# Side-chain edits in a minibinder against membrane-bound inhibitor of C-type lysozyme

The binder covered a patch of β-strands and adjoining loops on the membrane-bound inhibitor of C-type lysozyme from Pseudomonadota. This surface combined aromatic and charged side chains with a loop of alanines and serines.

Target sequence: MKRAIFCLTVLSVLATGACSRLHRGPDVQTLHYQCGTTPLTVRQNNRLSQVSLILDGKQLTLPQVASASGVRYDNGHYSFWSKGNRAFIERDGRVIIDDCILNGESGK

Starting binder, 82 residues: DPPPLSREELRRFLRDVLREFLRREGRFEAEKFDRFLQAVVERNREKYRNYRFFVAARDGRLRVVVIGSKGYKLYEFIFKVQ

Predicted structure:
Amino acid sequence: MKRAIFCLTVLSVLATGACSRLHRGPDVQTLHYQCGTTPLTVRQNNRLSQVSLILDGKQLTLPQVASASGVRYDNGHYSFWSKGNRAFIERDGRVIIDDCILNGESGK
Amino acid sequence: DPPPLSREELRRFLRDVLREFLRREGRFEAEKFDRFLQAVVERNREKYRNYRFFVAARDGRLRVVVIGSKGYKLYEFIFKVQ
């Protein structure tokens, strides 16, 4: 009985707001990676569940997609896949930027 | 630092981990496999500590991207799972 009451209470909270409204973090933060000798700046938008970055002089916006490990963002052509302080970028299924390490300054 | 692992060594490791996982679980489930793999990696940190393993699965295929640091190479492995 206590588990059923708890489930109903949780459901009521979810019914009054979307799951995204129950998660509160910085809406936008800037992540600075070093990928070998190349710096990479990624703007993470947590409200829209997407990242933006400039690659090859182009502004890319990648929505979040499902992954088993870490967080992956993919627009069908480019992918940004992060796990802990590591990340990499793919283009058309091929890794084009590897071994990205998050610098200490993010979202500030 | 441990010596770099070859592509064949990493493939053999991932194949063996996948086989053991399937023996224990009876079916493939990607998030459970990721946790199992990370536990094996952690138990063997002397060998694998400079590698990160990214796991995804779709349409009956397991994809593992292995990223090394400190000059280690990147490898990608695809396994068919049912």

All structures and effects on binding were computed, with each outcome judged from the predicted interface rather than measured.

In the starting design, the binder's first strand paired with the target backbone at Ser69 and lay against target Trp81. Its second strand covered target Phe88, and the following loop reached target Val95 and Asp98. Each step made one edit to the binder, starting from the best design so far.

## Val55Ser

Val55, in the binder's first strand, rested against target Ala68 and formed backbone hydrogen bonds with target Ser69. The serine variant came out behind in the prediction. It had no reliably modelled position on the target. Serine is smaller and favors strands less than valine, which may have loosened the pairing.

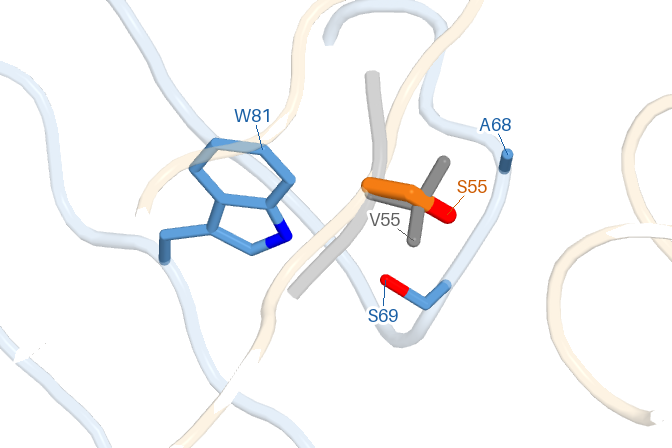
Val55Ser near target Ala68, Ser69 and Trp81, with the old side chain gray, the new one orange and target residues blue. Here and below, any dashes link polar atoms that lie close in one sampled model; a bond that most other predictions lack is treated as absent in the text.

## Val65Asp

In the second strand, binder Val65 lay against target Phe88. With aspartate there, the design was expected to be a weaker binder. Its placement was uncertain, but burying a charge against an aromatic ring, near the acidic target Glu90, was probably costly.

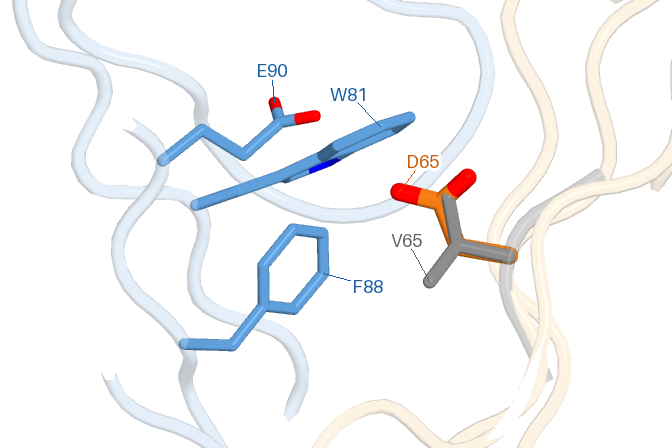
Val65Asp laid onto the earlier design's pose, with target Trp81, Phe88 and Glu90.

## Leu74Ser

Leu74, in a binder loop, contacted target Val95 and Asp98. Serine came out far ahead in the prediction and was carried forward. It formed a hydrogen bond to Asp98, and binder Ile67 also gained contact with that aspartate. A small hydroxyl side chain probably suited the carboxylate better than a bulky hydrocarbon did.

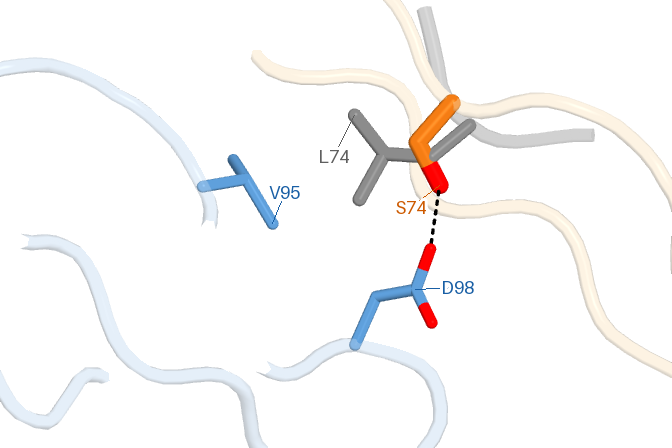
Leu74Ser with target Val95 and Asp98.

## Glu76Val

Binder Glu76, in the third strand, held its negative charge close to target Glu90. The valine variant was expected to be a much stronger binder and became the best design so far. Valine only grazed target Glu90, Gly93 and Val95, so relief of charge repulsion seemed the likelier benefit than added packing.

Elsewhere, binder Ala56, Arg63 and Val65 gained contacts with target Ser67, Gly93 and Trp81, respectively. Some contacts with target Ser82 and Lys83 disappeared, including a salt bridge from binder Asp34.

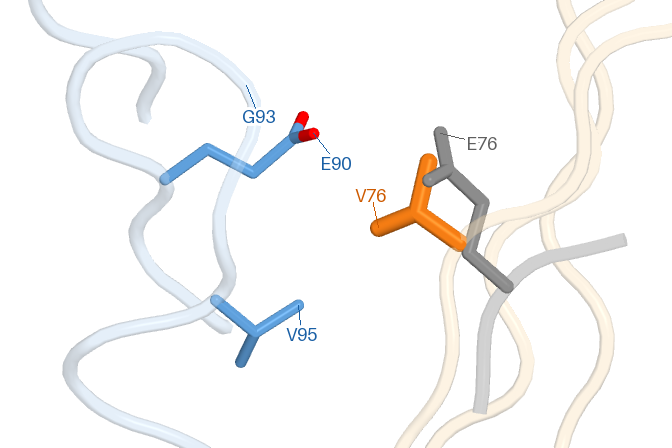
Glu76Val with target Glu90, Gly93 and Val95.

## Val55Pro

The backbone of binder Val55 now paired with both Ala68 and Ser69 of the target. Proline came out far behind in the prediction, with no dependable bound arrangement. Because it lacks an amide hydrogen and restricts the backbone, proline probably broke that pairing.

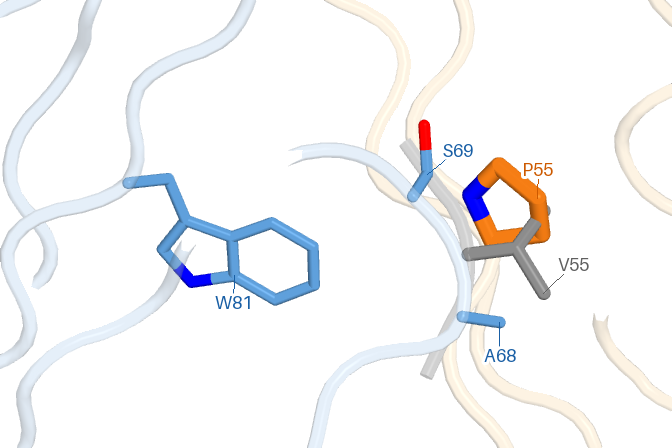
Val55Pro with target Ala68, Ser69 and Trp81.

## Arg63Phe

Arg63, in the binder's second strand, formed a salt bridge with target Glu90 and a hydrogen bond to the backbone of target Gly93, while lying near the positive target Arg72. Phenylalanine was expected to make a much weaker binder. The complex could not be modelled with confidence. Losing both polar interactions presumably outweighed any relief of repulsion from Arg72.

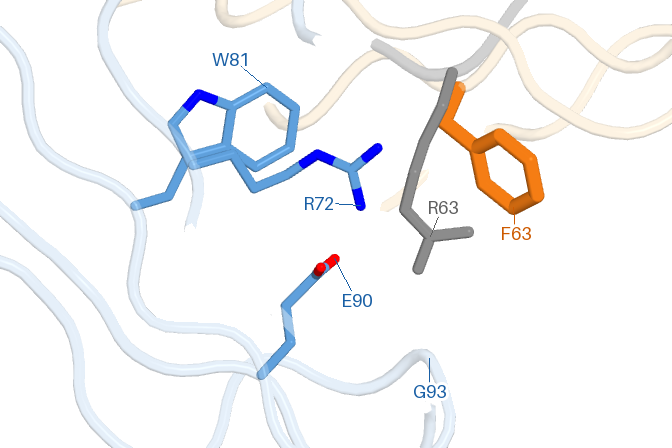
Arg63Phe with target Arg72, Trp81, Glu90 and Gly93.

## Val76Thr

Binder Val76 made only glancing contact with target Glu90, Gly93 and Val95. In the prediction, threonine came out behind. It touched the same residues just as lightly, and the backbone of binder Phe53 regained a hydrogen bond to target Lys83. These contacts did not explain the setback.

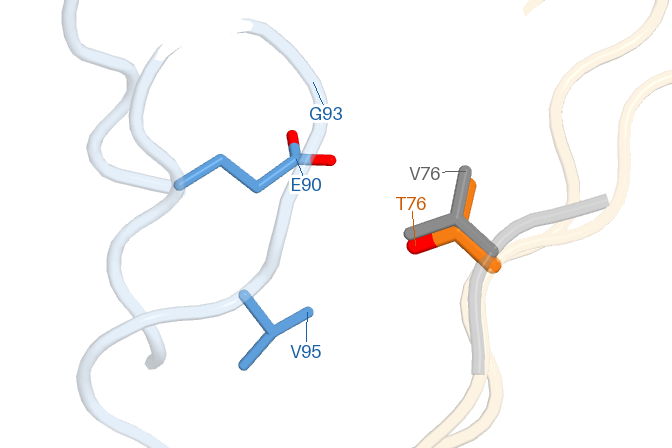
Val76Thr with target Glu90, Gly93 and Val95.

## Glu31Ser

Glu31, on the binder's second helix, leaned on target Ala68. The serine variant came out about level in the prediction and was not kept. The shorter side chain scarcely reached Ala68, suggesting that this contact contributed little.

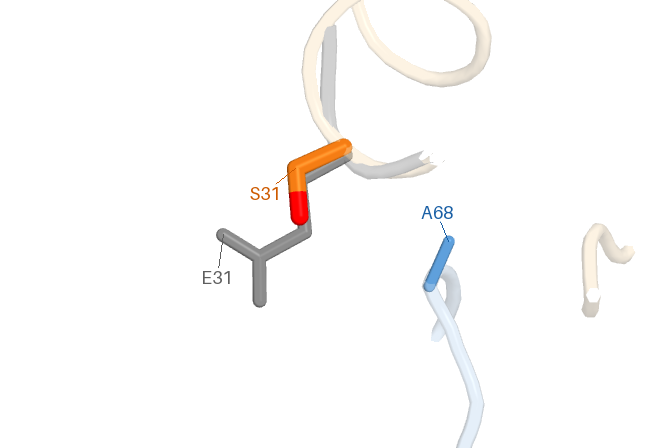
Glu31Ser with target Ala68.

## Ile67Tyr

Binder Ile67, in the second strand, sat against target Phe88, Val95 and Asp98. With tyrosine, the design came out far behind in the prediction. No reliable binding geometry emerged, possibly because the long, rigid ring could not fit the space that isoleucine had filled.

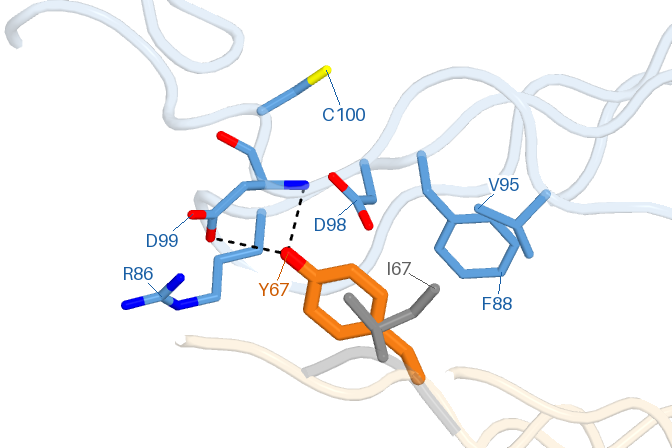
Ile67Tyr with target residues including Phe88, Val95 and Asp98.

## Val65Tyr

By this step, binder Val65 contacted both Trp81 and Phe88 of the target. The tyrosine variant was expected to be a much weaker binder. Tyrosine kept those partners, reached target Val95 and hydrogen-bonded to target Glu90, while contacts elsewhere with target Ser82 and Lys83 returned. However, binder Asp34 and Val55 lost their hold on target Ala68, including a backbone hydrogen bond. The larger ring may have levered the binder away from that loop.

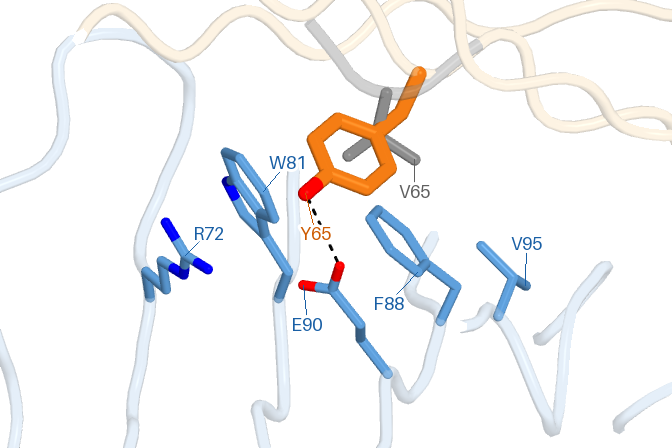
Val65Tyr with target Arg72, Trp81, Phe88, Glu90 and Val95.

## Ser74Leu

This edit put the starting leucine back in place of binder Ser74, which hydrogen-bonded to target Asp98. The reversion came out far behind in the prediction, and its position on the target was uncertain. Leucine's side chain cannot form that bond, which suggested that a small polar residue still mattered with binder Val76 present.

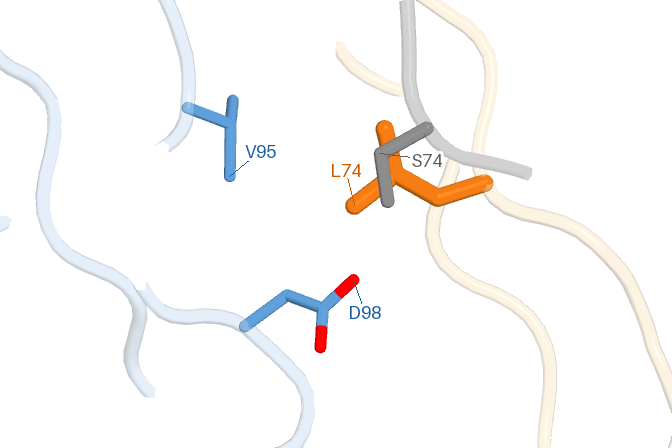
Ser74Leu with target Val95 and Asp98.

## Phe54Tyr

Phe54, in the binder's first strand, nestled among target Trp81, Lys83 and Phe88. Tyrosine came out ahead in the prediction and joined Ser74 and Val76 in the best design so far. It contacted the same residues with no new hydrogen bond, so the contacts left the gain unexplained. Its hydroxyl may have suited the polar rim of this aromatic patch.

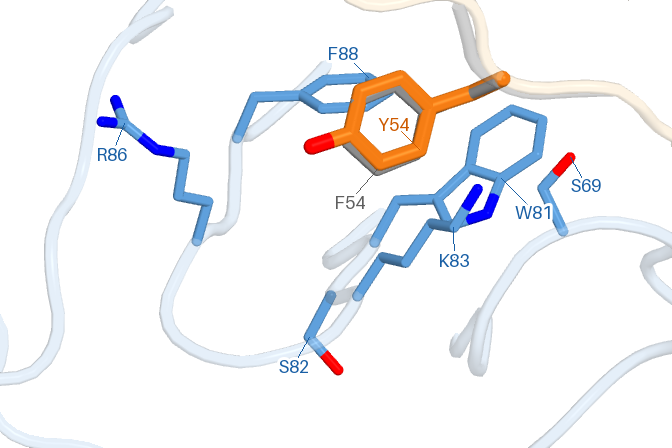
Phe54Tyr with target residues including Trp81, Lys83 and Phe88.

## Val55Tyr

Binder Val55 still lay on target Ala68 and paired with the target backbone there and at Ser69. A much weaker binder was expected with tyrosine. The new residue held on to Ser69 but lost Ala68, and binder Asp34 lost contact with both. The ring was probably too bulky for a close approach to this loop.

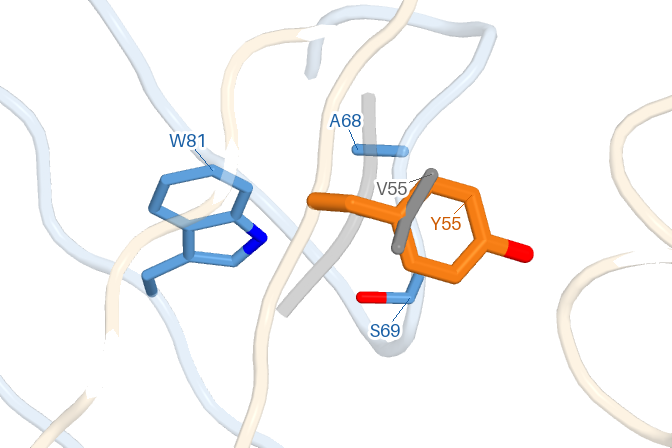
Val55Tyr with target Ala68, Ser69 and Trp81.

## Gly68Tyr

Binder Gly68, in the second strand, just brushed target Asp98 and Asp99. The tyrosine variant came out far behind in the prediction and could not be placed reliably. A large side chain where there had been none may have crowded the interface or disturbed the binder's own fold.

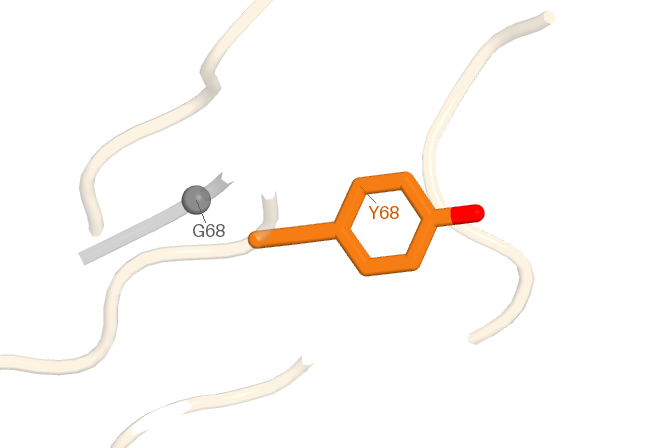
Gly68Tyr, with no target residue close enough to be drawn.

## Glu29Asp

Glu29 lay in a binder loop without consistent target contact. Aspartate left the predicted binding essentially unchanged and was not carried forward. It also lacked a steady partner, so shortening the side chain while keeping its charge probably mattered little to the interface.

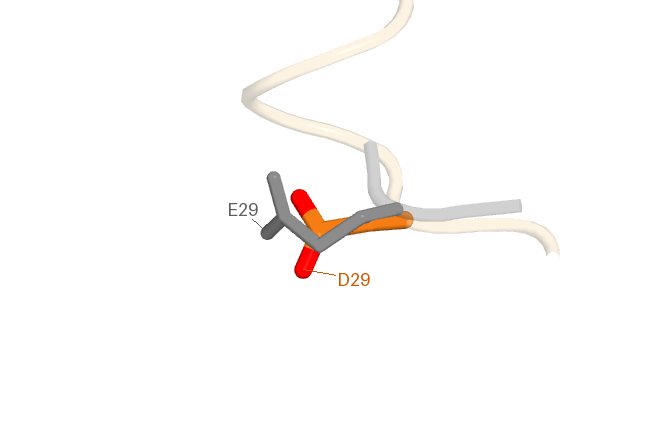
Glu29Asp, with no target residue near enough to show.

## Gln38Met

On the second helix, binder Gln38 lightly touched target Ser69 and Lys83. Methionine came out roughly even in the prediction, and glutamine stayed. The new side chain only skimmed Lys83, while the backbone of binder Phe53 gained a hydrogen bond to that lysine. The position appeared peripheral.

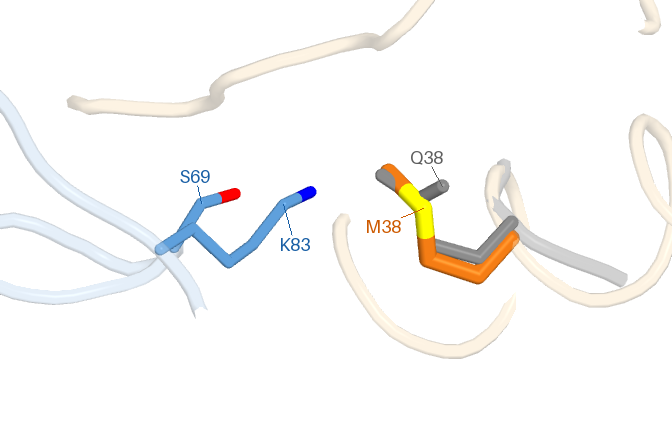
Gln38Met with target Ser69 and Lys83.

## Ser74Gly

In the best design so far, binder Ser74 touched target Val95 and hydrogen-bonded to target Asp98. The glycine variant was expected to be a weaker binder. Glycine made no lasting target contact, which suggested that serine contributed through its hydroxyl as well as its small size. Extra loop flexibility may also have hurt.

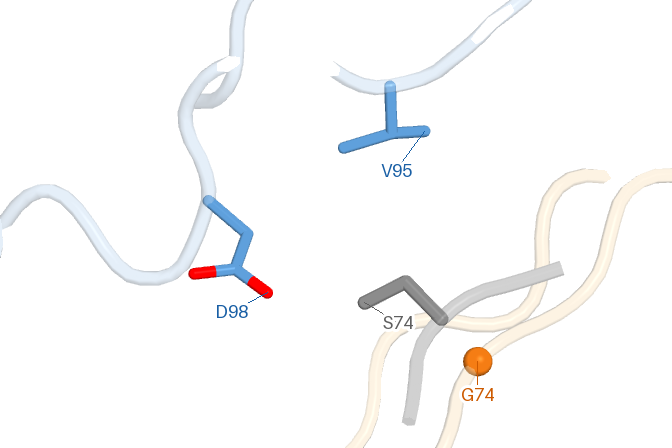
Ser74Gly with target Val95 and Asp98.

## Ala56Val

Ala56, in the binder's first strand, fitted against target Ser67 and Trp81. Valine came out behind in the prediction. Its partners were the same, so the contacts gave no clear reason, although a branched side chain may have been a tight fit.

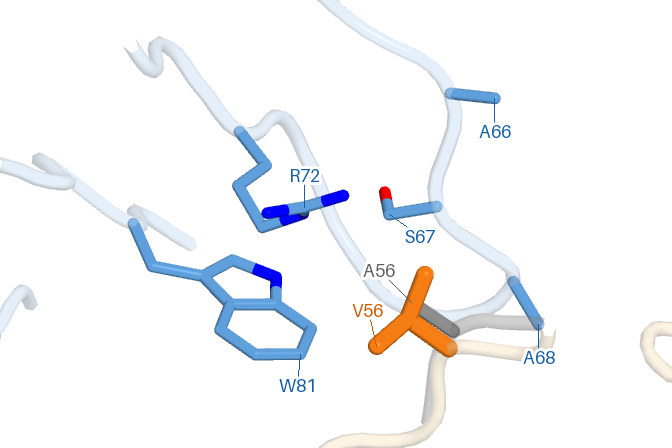
Ala56Val with target Ala66, Ser67, Ala68, Arg72 and Trp81.

## Phe54Tyr/Leu74Ser/Glu76Val

The best design overall carried Phe54Tyr/Leu74Ser/Glu76Val. It was expected to be a much stronger binder than the starting design, and its interface was predicted with confidence.

Final sequence: DPPPLSREELRRFLRDVLREFLRREGRFEAEKFDRFLQAVVERNREKYRNYRFYVAARDGRLRVVVIGSKGYKSYVFIFKVQ

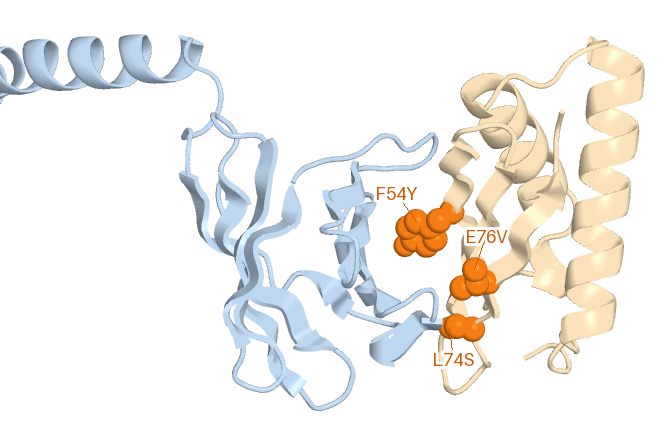
The final complex, with the target pale blue, the binder pale orange and the side chains that differ from the start as orange spheres.

## What the target wanted from a binder

The predictions favored an interface carried by the binder's first two strands. Tyrosine at binder position 54 and compact, branched hydrophobic residues at 65 and 67 together covered target Trp81, Phe88 and Val95. Valine at 55 maintained backbone pairing with target Ala68 and Ser69, with a small alanine beside it at 56.

Around this center, the predictions favored side chains compatible with the target's acidic residues: arginine at binder position 63 for target Glu90, serine at 74 for target Asp98, and valine at 76, where it outdid both glutamate and threonine. The edits tried at 29, 31 and 38 made little difference.

The predictions disfavored negative charge at binder positions 65 and 76, proline or serine at 55, phenylalanine at 63, and leucine or glycine at 74. They also disfavored added bulk at 55, 56, 65, 67 and 68, even when the larger side chain touched more of the target.